A site made of β-strands rich in arginine and lysine poses a mixed chemical problem. A binder has to accommodate long, positively charged side chains, cover the aromatic and aliphatic groups lying among them, and find partners for any backbone groups it shields from water. The target here, the bacterial large ribosomal subunit protein uL22, presents such a surface to a three-helix minibinder of 68 residues.

The target sequence is: MGKPKREKNYECVSEAKYRFAPMPARKARLVCDLIRGKSVKEALDLLKLTHKPSAAPAVMKVLKSARANAVQKKVNDPDSLIVSQVFVDGAFMLKRLRAAPMGRAVRVRKRFCHITIRLNHA

The starting binder sequence is: ERISFEEFKRRFREFQRLLERLLAEYYRGGVSEAEYERRERRLIARAKAAYERLKPGQEALVARHYEQ

The two are predicted to dock like this:
Amino acid sequence: MGKPKREKNYECVSEAKYRFAPMPARKARLVCDLIRGKSVKEALDLLKLTHKPSAAPAVMKVLKSARANAVQKKVNDPDSLIVSQVFVDGAFMLKRLRAAPMGRAVRVRKRFCHITIRLNHA
Amino acid sequence: ERISFEEFKRRFREFQRLLERLLAEYYRGGVSEAEYERRERRLIARAKAAYERLKPGQEALVARHYEQ
Repeated sequence: MGKPKREKNYECVSEAKYRFAPMPARKARLVCDLIRGKSVKEALDLLKLTHKPSAAPAVMKVLKSARANAVQKKVNDPDSLIVSQVFVDGAFMLKRLRAAPMGRAVRVRKRFCHITIRLNHA
Repeated sequence: ERISFEEFKRRFREFQRLLERLLAEYYRGGVSEAEYERRERRLIARAKAAYERLKPGQEALVARHYEQ
């Protein structure tokens, strides 16, 4: 699977996005790669066991939203749907202040990205 | 209403400059940590709003520019 573009004409059962996720696209993509092609059930179980404290919860949130959208469309067994596409687009980067020990502050780069999950039938 | 990638860059530099000014005030003890965080959130919200106004297709240019 290459880097699929944000296509307007796509065929999927449901889709969800997390816009301006506060993490680098690369970190989000590493987690997204774990669930590509898996069923919703398998992906949720895998994400619960993934020790990525920022990216895994964010990807799980998007996956749960895509599942809920499928439920709203009256899909019979949403947990059996397949993560047919999952991709991350970069957004922008800001230099922010982060607290450091002893009341100090340091500048860090804070990156944002957009996470998209699409579900389809097997 | 919709803005180009070049206009977004111009606005973003201003947001970043304002954030750097706020940081300097914080280091000098001129604002509390809570006030710094509140003002920082407002600046970030303005950056997100400017991003949402990008002409369709310009998002990729922004992503590439800030990827470094």

In the starting model, binder helix 1 runs along the target from Phe92 to Leu97 and reaches Ala105 and Arg107. Helix 2 spans the surface from target Arg96 to Arg19 and Phe20, while helix 3 meets target Gly90, Phe92 and Arg111. All structures and changes in binding described here come from calculation, and none has been measured. Each mutant is made from the running best, initially the starting design, and compared with it.

## E20Y with K48I

Together, E20Y and K48I are predicted to destabilize the complex greatly. In the starting design, binder Glu20 on helix 1 forms a salt bridge with target Arg107, and binder Lys48 on helix 2 rests against target Phe20. Tyrosine removes the negative charge, and isoleucine replaces a long, flexible chain with a short, branched one. The mutant cannot be placed reliably on the target, and the cost cannot be divided between the substitutions.

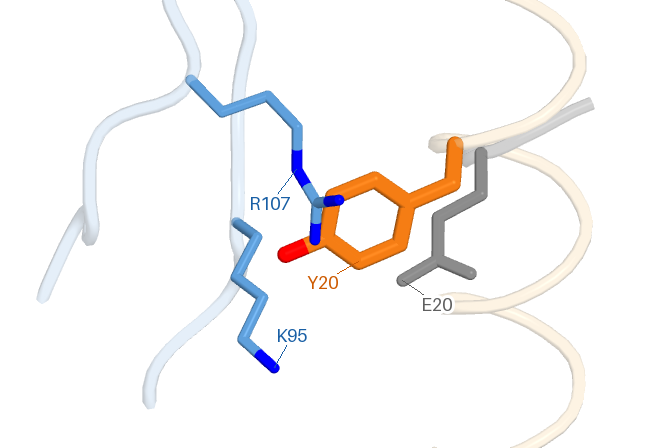
E20Y laid onto the earlier design's pose, with the old side chain in gray, the new one in orange, and target Lys95 and Arg107 in blue. Throughout, dashed lines are the polar contacts of just the one model drawn; some don't hold up in repeat predictions, and the text doesn't count them.

## Y36M with K48M

The calculation strongly disfavors the helix 2 pair Y36M and K48M. Binder Tyr36 hydrogen-bonds to the backbone of target Leu97, a role for which methionine lacks the hydroxyl. Methionine could in principle imitate the hydrocarbon portion of binder Lys48 against target Phe20, but no dependable bound structure emerges to show whether it does. Either substitution could be responsible.

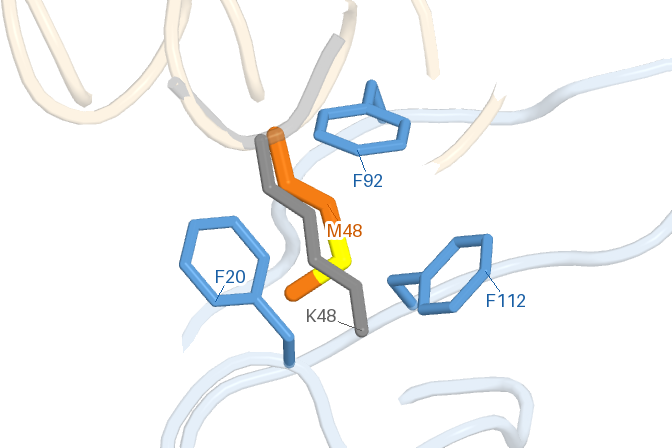
K48M superimposed on the earlier pose, with target Phe20, Phe92 and Phe112.

## I44F

On its own, I44F is predicted to cause a large destabilization. Binder Ile44, midway along helix 2, lies against target Leu94. Phenylalanine is also hydrophobic, so the likely difficulty is its size and rigid shape. This remains an inference, since the mutant's position on the target is uncertain.

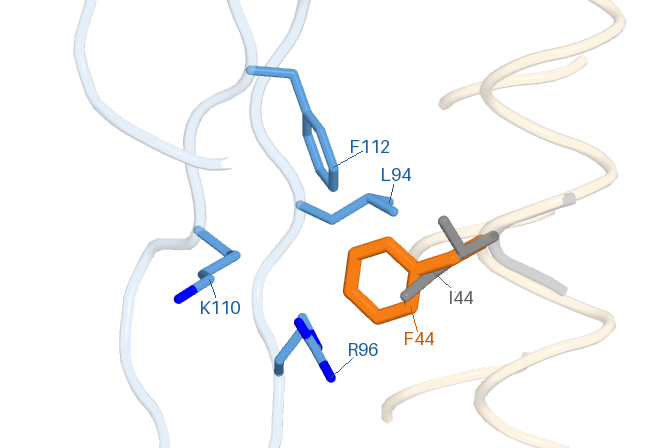
I44F laid onto the earlier pose, among target Leu94, Arg96, Lys110 and Phe112.

## E40K

The charge reversal E40K is heavily disfavored by the calculation. Binder Glu40 on helix 2 pairs with target Arg96 in a salt bridge. No trustworthy arrangement is found for the mutant, but lysine would remove that attraction and bring two positive charges together, which plausibly accounts for the result.

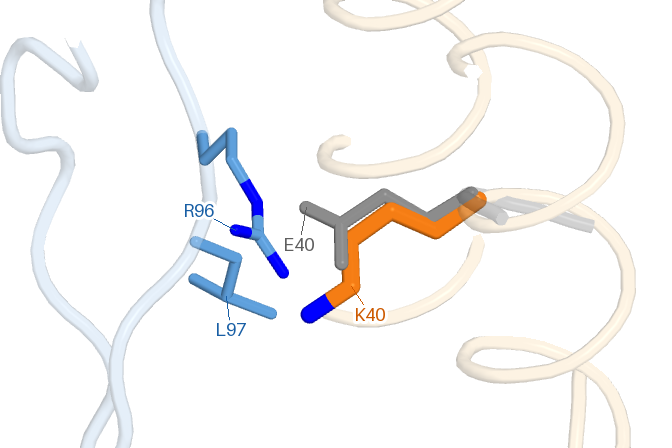
E40K overlaid on the earlier pose, beside target Arg96 and Leu97.

## A63Q

A63Q is predicted to destabilize the complex severely. Binder Ala63 on helix 3 sits against target Gly90, where the absence of a side chain allows a close approach. Glutamine probably needs more room than this contact offers, although the calculation yields no firm structure in which to check.

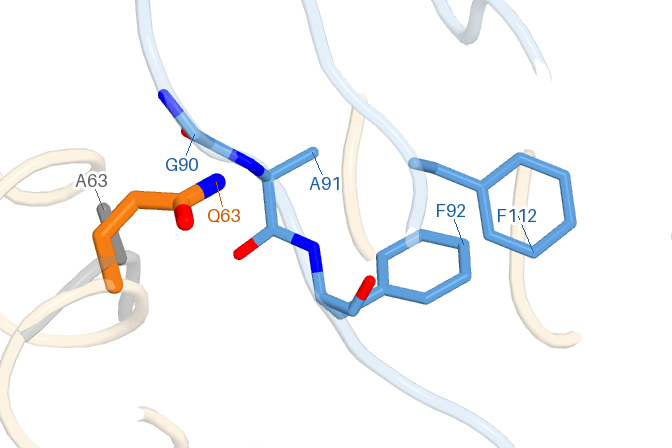
A63Q placed on the earlier pose, with target Gly90, Ala91, Phe92 and Phe112.

## F12H

The substitution F12H is predicted to stabilize the complex, and this mutant becomes the running best. On helix 1, binder Phe12 lies over target Phe92, Met93 and Leu94. Histidine keeps the contact with Leu94 and adds a hydrogen bond to the Met93 backbone. A flat ring with polar nitrogens appears well suited to a strand that exposes both backbone and hydrophobic side chains.

The surroundings adjust as well, and may contribute. Binder Phe8 now meets target Phe92, and binder Ile44 shifts from target Leu94 to Lys110 and Phe112.

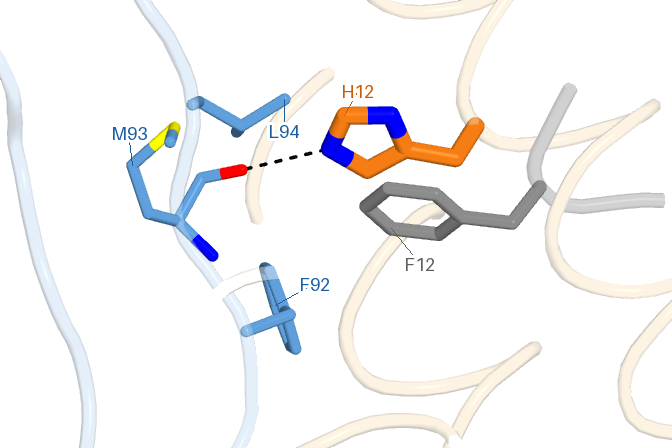
F12H with target Phe92, Met93 and Leu94.

## K48Q with V62D

Combining K48Q with V62D gives a mutant that the calculation strongly disfavors. In the running best, binder Lys48 contacts both Phe20 and Phe112 of the target, while binder Val62 on helix 3 only grazes target Ala91 and Phe92. Glutamine offers the rings a shorter hydrocarbon stretch, and aspartate brings a charge near a nonpolar patch. Both are possible costs, but the mutant has no reliable bound model and their effects are not separated.

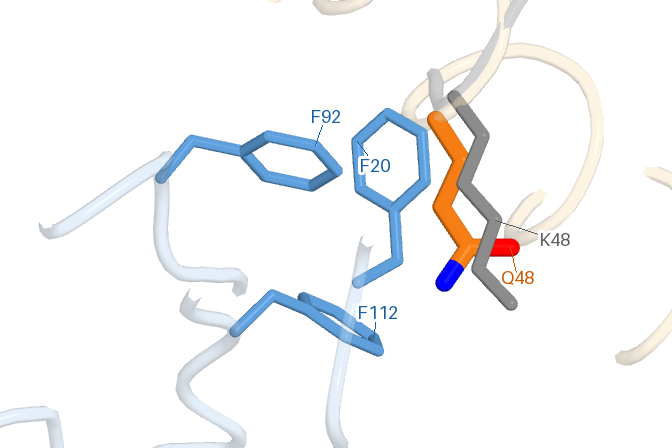
K48Q laid onto the earlier pose, near target Phe20, Phe92 and Phe112.

## Y51I

A large predicted destabilization follows from Y51I. Binder Tyr51 on helix 2 nestles among target Phe20, Ala91, Phe92 and His114, and also hydrogen-bonds to His114. Isoleucine has less reach, no aromatic face and no hydroxyl. The binding mode becomes uncertain, which suggests that hydrophobicity alone is insufficient at this position.

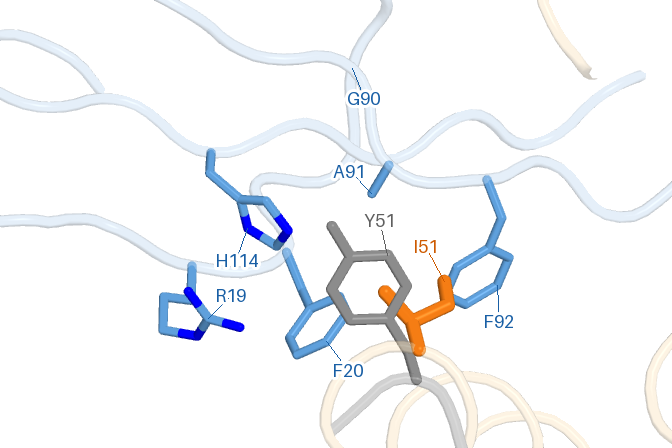
Y51I superimposed on the earlier pose, with target Arg19, Phe20, Gly90, Ala91, Phe92 and His114.

## E20W with K48L

The mutant carrying E20W and K48L is disfavored by a wide margin in the calculation. Binder Glu20 has no persistent target partner in the current running best, so a broken salt bridge is not an evident explanation. Tryptophan may be too bulky there, or leucine may replace binder Lys48 poorly against target Phe20 and Phe112. With no credible placement of the mutant, the cause stays open.

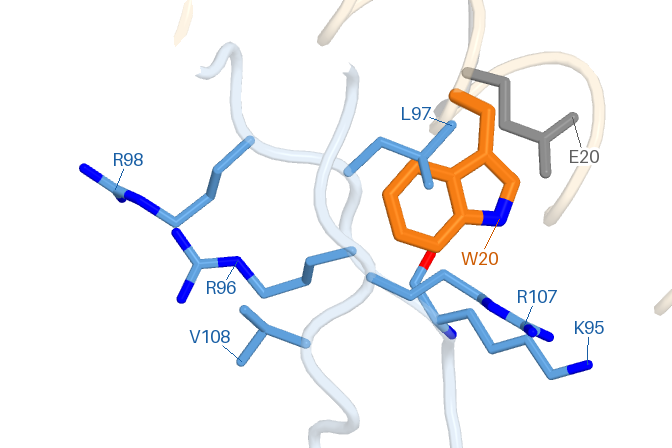
E20W overlaid on the earlier pose, with target Lys95 to Arg98, Arg107 and Val108.

## F15V with Y27L

The calculation favors F15V together with Y27L, and both join F12H in the running best. Each exchanges an aromatic residue on helix 1 for a smaller aliphatic one. Binder Phe15 makes no lasting contact, whereas Val15 brushes target Leu94. Binder Tyr27 by now only skims target Ala99, and Leu27 lightly touches Ala99, Gly103, Arg104 and Ala105.

The clearer changes occur elsewhere. Binder Leu19 and Ile44 both settle against target Leu94, with Ile44 leaving target Lys110, and binder Tyr36 forms its hydrogen bond to the target Leu97 backbone again. The smaller side chains may let the helices seat more closely, though neither substitution can be credited individually.

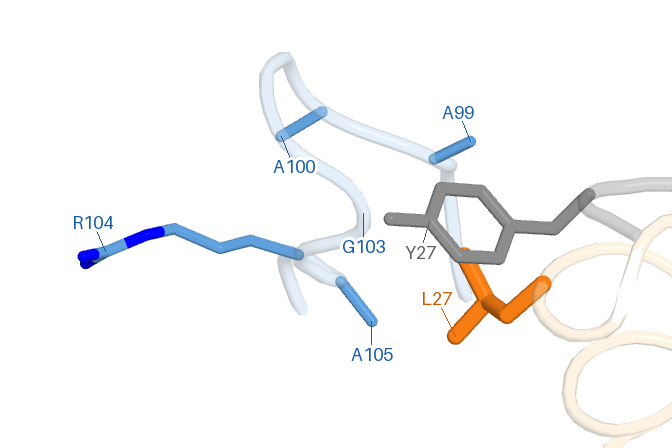
Y27L with target Ala99, Ala100, Gly103, Arg104 and Ala105.

## K48P

K48P is predicted to destabilize the complex greatly. It removes the binder lysine that lies against target Phe20 and Phe112, and leaves no well-defined bound arrangement. Proline also lacks the amide hydrogen needed within a helix, so the penalty may reflect distortion of helix 2 as much as the loss of side-chain contacts.

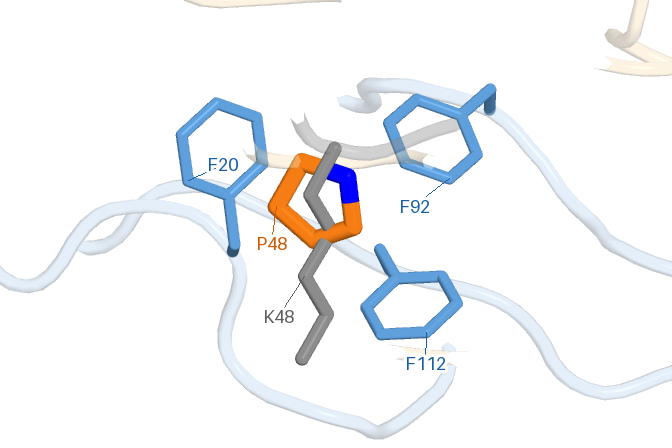
K48P with target Phe20, Phe92 and Phe112.

## L61K

With L61K, the predicted stability is essentially unchanged, and the substitution is not retained. Neither leucine nor lysine at this helix 3 position engages the target consistently. The hydrogen bond from binder Tyr36 to the target Leu97 backbone disappears without evident cost, suggesting that it is dispensable in this background.

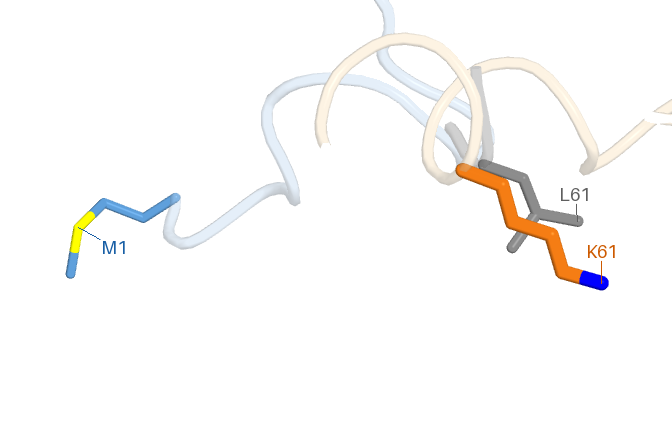
L61K with target Met1.

## L23D

L23D is predicted to stabilize the complex and is carried into the running best. Binder Leu23 on helix 1 makes a simple nonpolar contact with target Leu97. Aspartate still touches that residue, but also hydrogen-bonds to its backbone and forms a salt bridge with target Arg96. Removing a carboxylate from water is costly, and these two partners probably repay that cost.

Along the same helix, binder His12 gains contact with target Phe92, and binder Leu27 with target Leu97 and Arg98. Helix 2 gives up some interactions: its Tyr36 loses the bond to the target Leu97 backbone, and its Ile44 and Lys48 draw back from target Leu94 and Phe112, respectively.

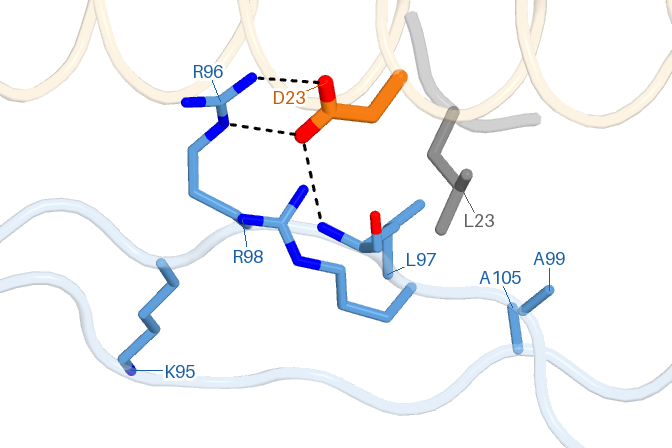
L23D with target Lys95 to Ala99 and Ala105.

## E67K

The calculation is indifferent to E67K, so the running best keeps its glutamate. Binder residue 67 on helix 3 makes a backbone hydrogen bond to target Arg111 in both versions. An interaction made through the main chain can survive a change of side chain, which probably explains why charge reversal is tolerated here but not at binder Glu40.

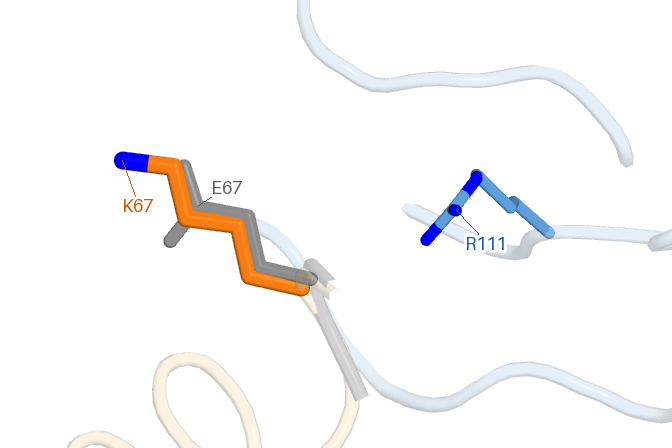
E67K with target Arg111.

## Y66F

Y66F is neither favored nor disfavored by the calculation, and is not carried forward. At this helix 3 position, phenylalanine preserves the tyrosine's contact with target Phe92 and its backbone hydrogen bond to target Arg111. The ring additionally reaches target Met93, and binder Lys48 meets Phe92, without a net predicted benefit. The hydroxyl thus seems to contribute little.

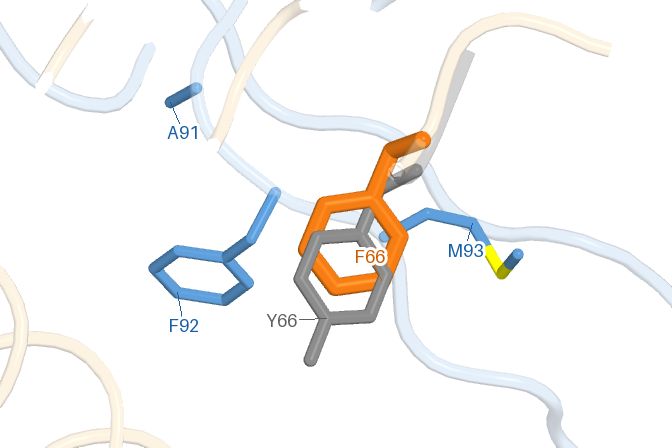
Y66F with target Ala91, Phe92 and Met93.

## A47F with K48E

Introducing A47F and K48E together is predicted to destabilize the complex severely. Both helix 2 positions keep their partners, residue 47 against target Phe92 and residue 48 against target Phe20, and binder Ile44 regains target Leu94. The losses fall on helix 1, where binder Phe8 leaves target Phe92 and binder His12 no longer rests on Phe92 or Leu94. A large ring at position 47 may crowd helix 1 away, but the charge reversal could also contribute.

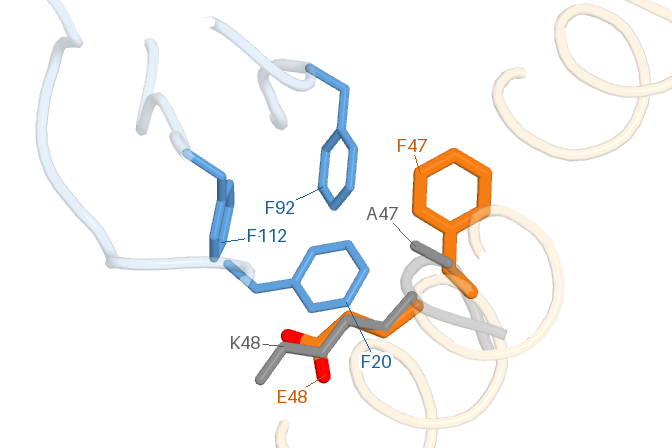
A47F and K48E with target Phe20, Phe92 and Phe112.

## I44V

I44V leaves the predicted stability about where it is, and isoleucine stays. In the running best, binder Ile44 makes only glancing contact with target Leu94, Arg96 and Phe112. Valine, one carbon smaller and similarly branched, still brushes Leu94 and Phe112, so apparently little is lost.

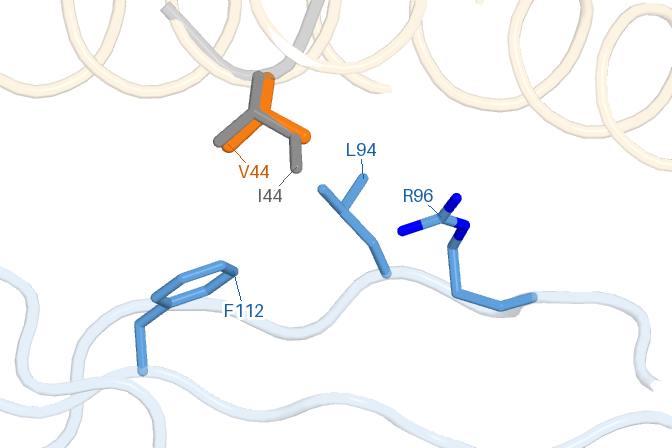
I44V with target Leu94, Arg96 and Phe112.

## I44H

The calculation disfavors I44H, and the running best is unchanged. Histidine engages target Leu94 and Lys110 more fully than the lightly touching isoleucine, and binder Lys48 recovers target Phe112. However, binder Asp23 loses its hydrogen bond to the target Leu97 backbone, and binder Leu27 parts from target Arg98 and Ala99. Taken with I44F and I44V, this suggests that a ring at position 44 interferes with the seating of the rest of the binder.

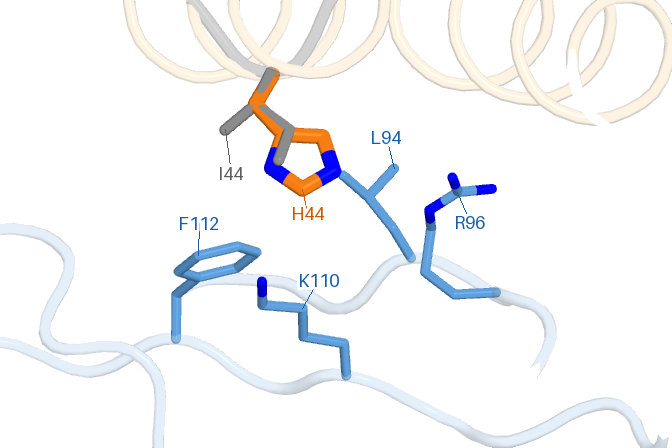
I44H with target Leu94, Arg96, Lys110 and Phe112.

## The resulting design and the site's preferences

The best design overall carries F12H, F15V, L23D and Y27L. The calculation strongly favors it over the starting design, and its interface is modelled with confidence.

Its sequence is: ERISFEEFKRRHREVQRLLERLDAEYLRGGVSEAEYERRERRLIARAKAAYERLKPGQEALVARHYEQ

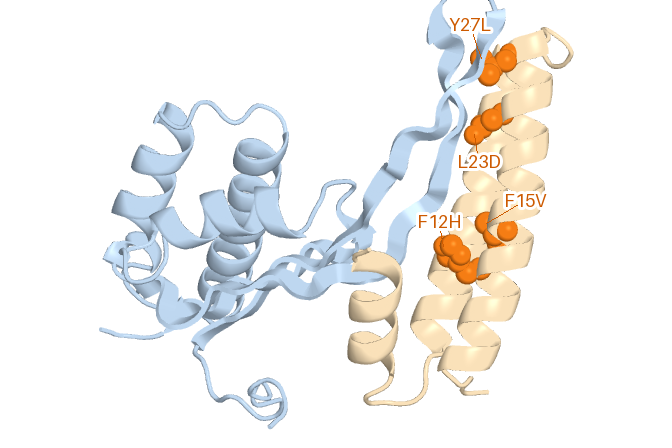
The whole final complex, with the target in pale blue, the binder in pale orange, and side chains that differ from the start as orange spheres.

Along the target strand from Met93 to Leu97, the predictions favor polar side chains that hydrogen-bond to the backbone while also packing against the strand. Binder His12, Gln16 and Asp23 do this at target Met93, Lys95 and Leu97, with binder Leu19 and Leu27 supplying aliphatic cover. Acidic residues are favored at binder positions 23 and 40, which both pair with target Arg96. The final model also links binder Glu20 to target Arg107 and binder Glu52 to target Arg19, although no mutant isolates their contributions.

Around target Phe20 and Phe92, the predictions favor keeping tyrosine at binder position 51, where it combines ring contacts with a hydrogen bond to target His114. Binder Phe8 helps cover Phe92, and either tyrosine or phenylalanine serves at position 66. Compact side chains suit the close approaches: alanine at 63, isoleucine or valine at 44, and probably alanine at 47. Lysine is the cautious choice at 48, since every mutant altering it is strongly disfavored, though each involves either proline or a second substitution. Positions 61 and 67 tolerate lysine, but the predictions weigh against a positive charge at 40, rings at 44, added bulk at 63 and proline at 48 within helix 2.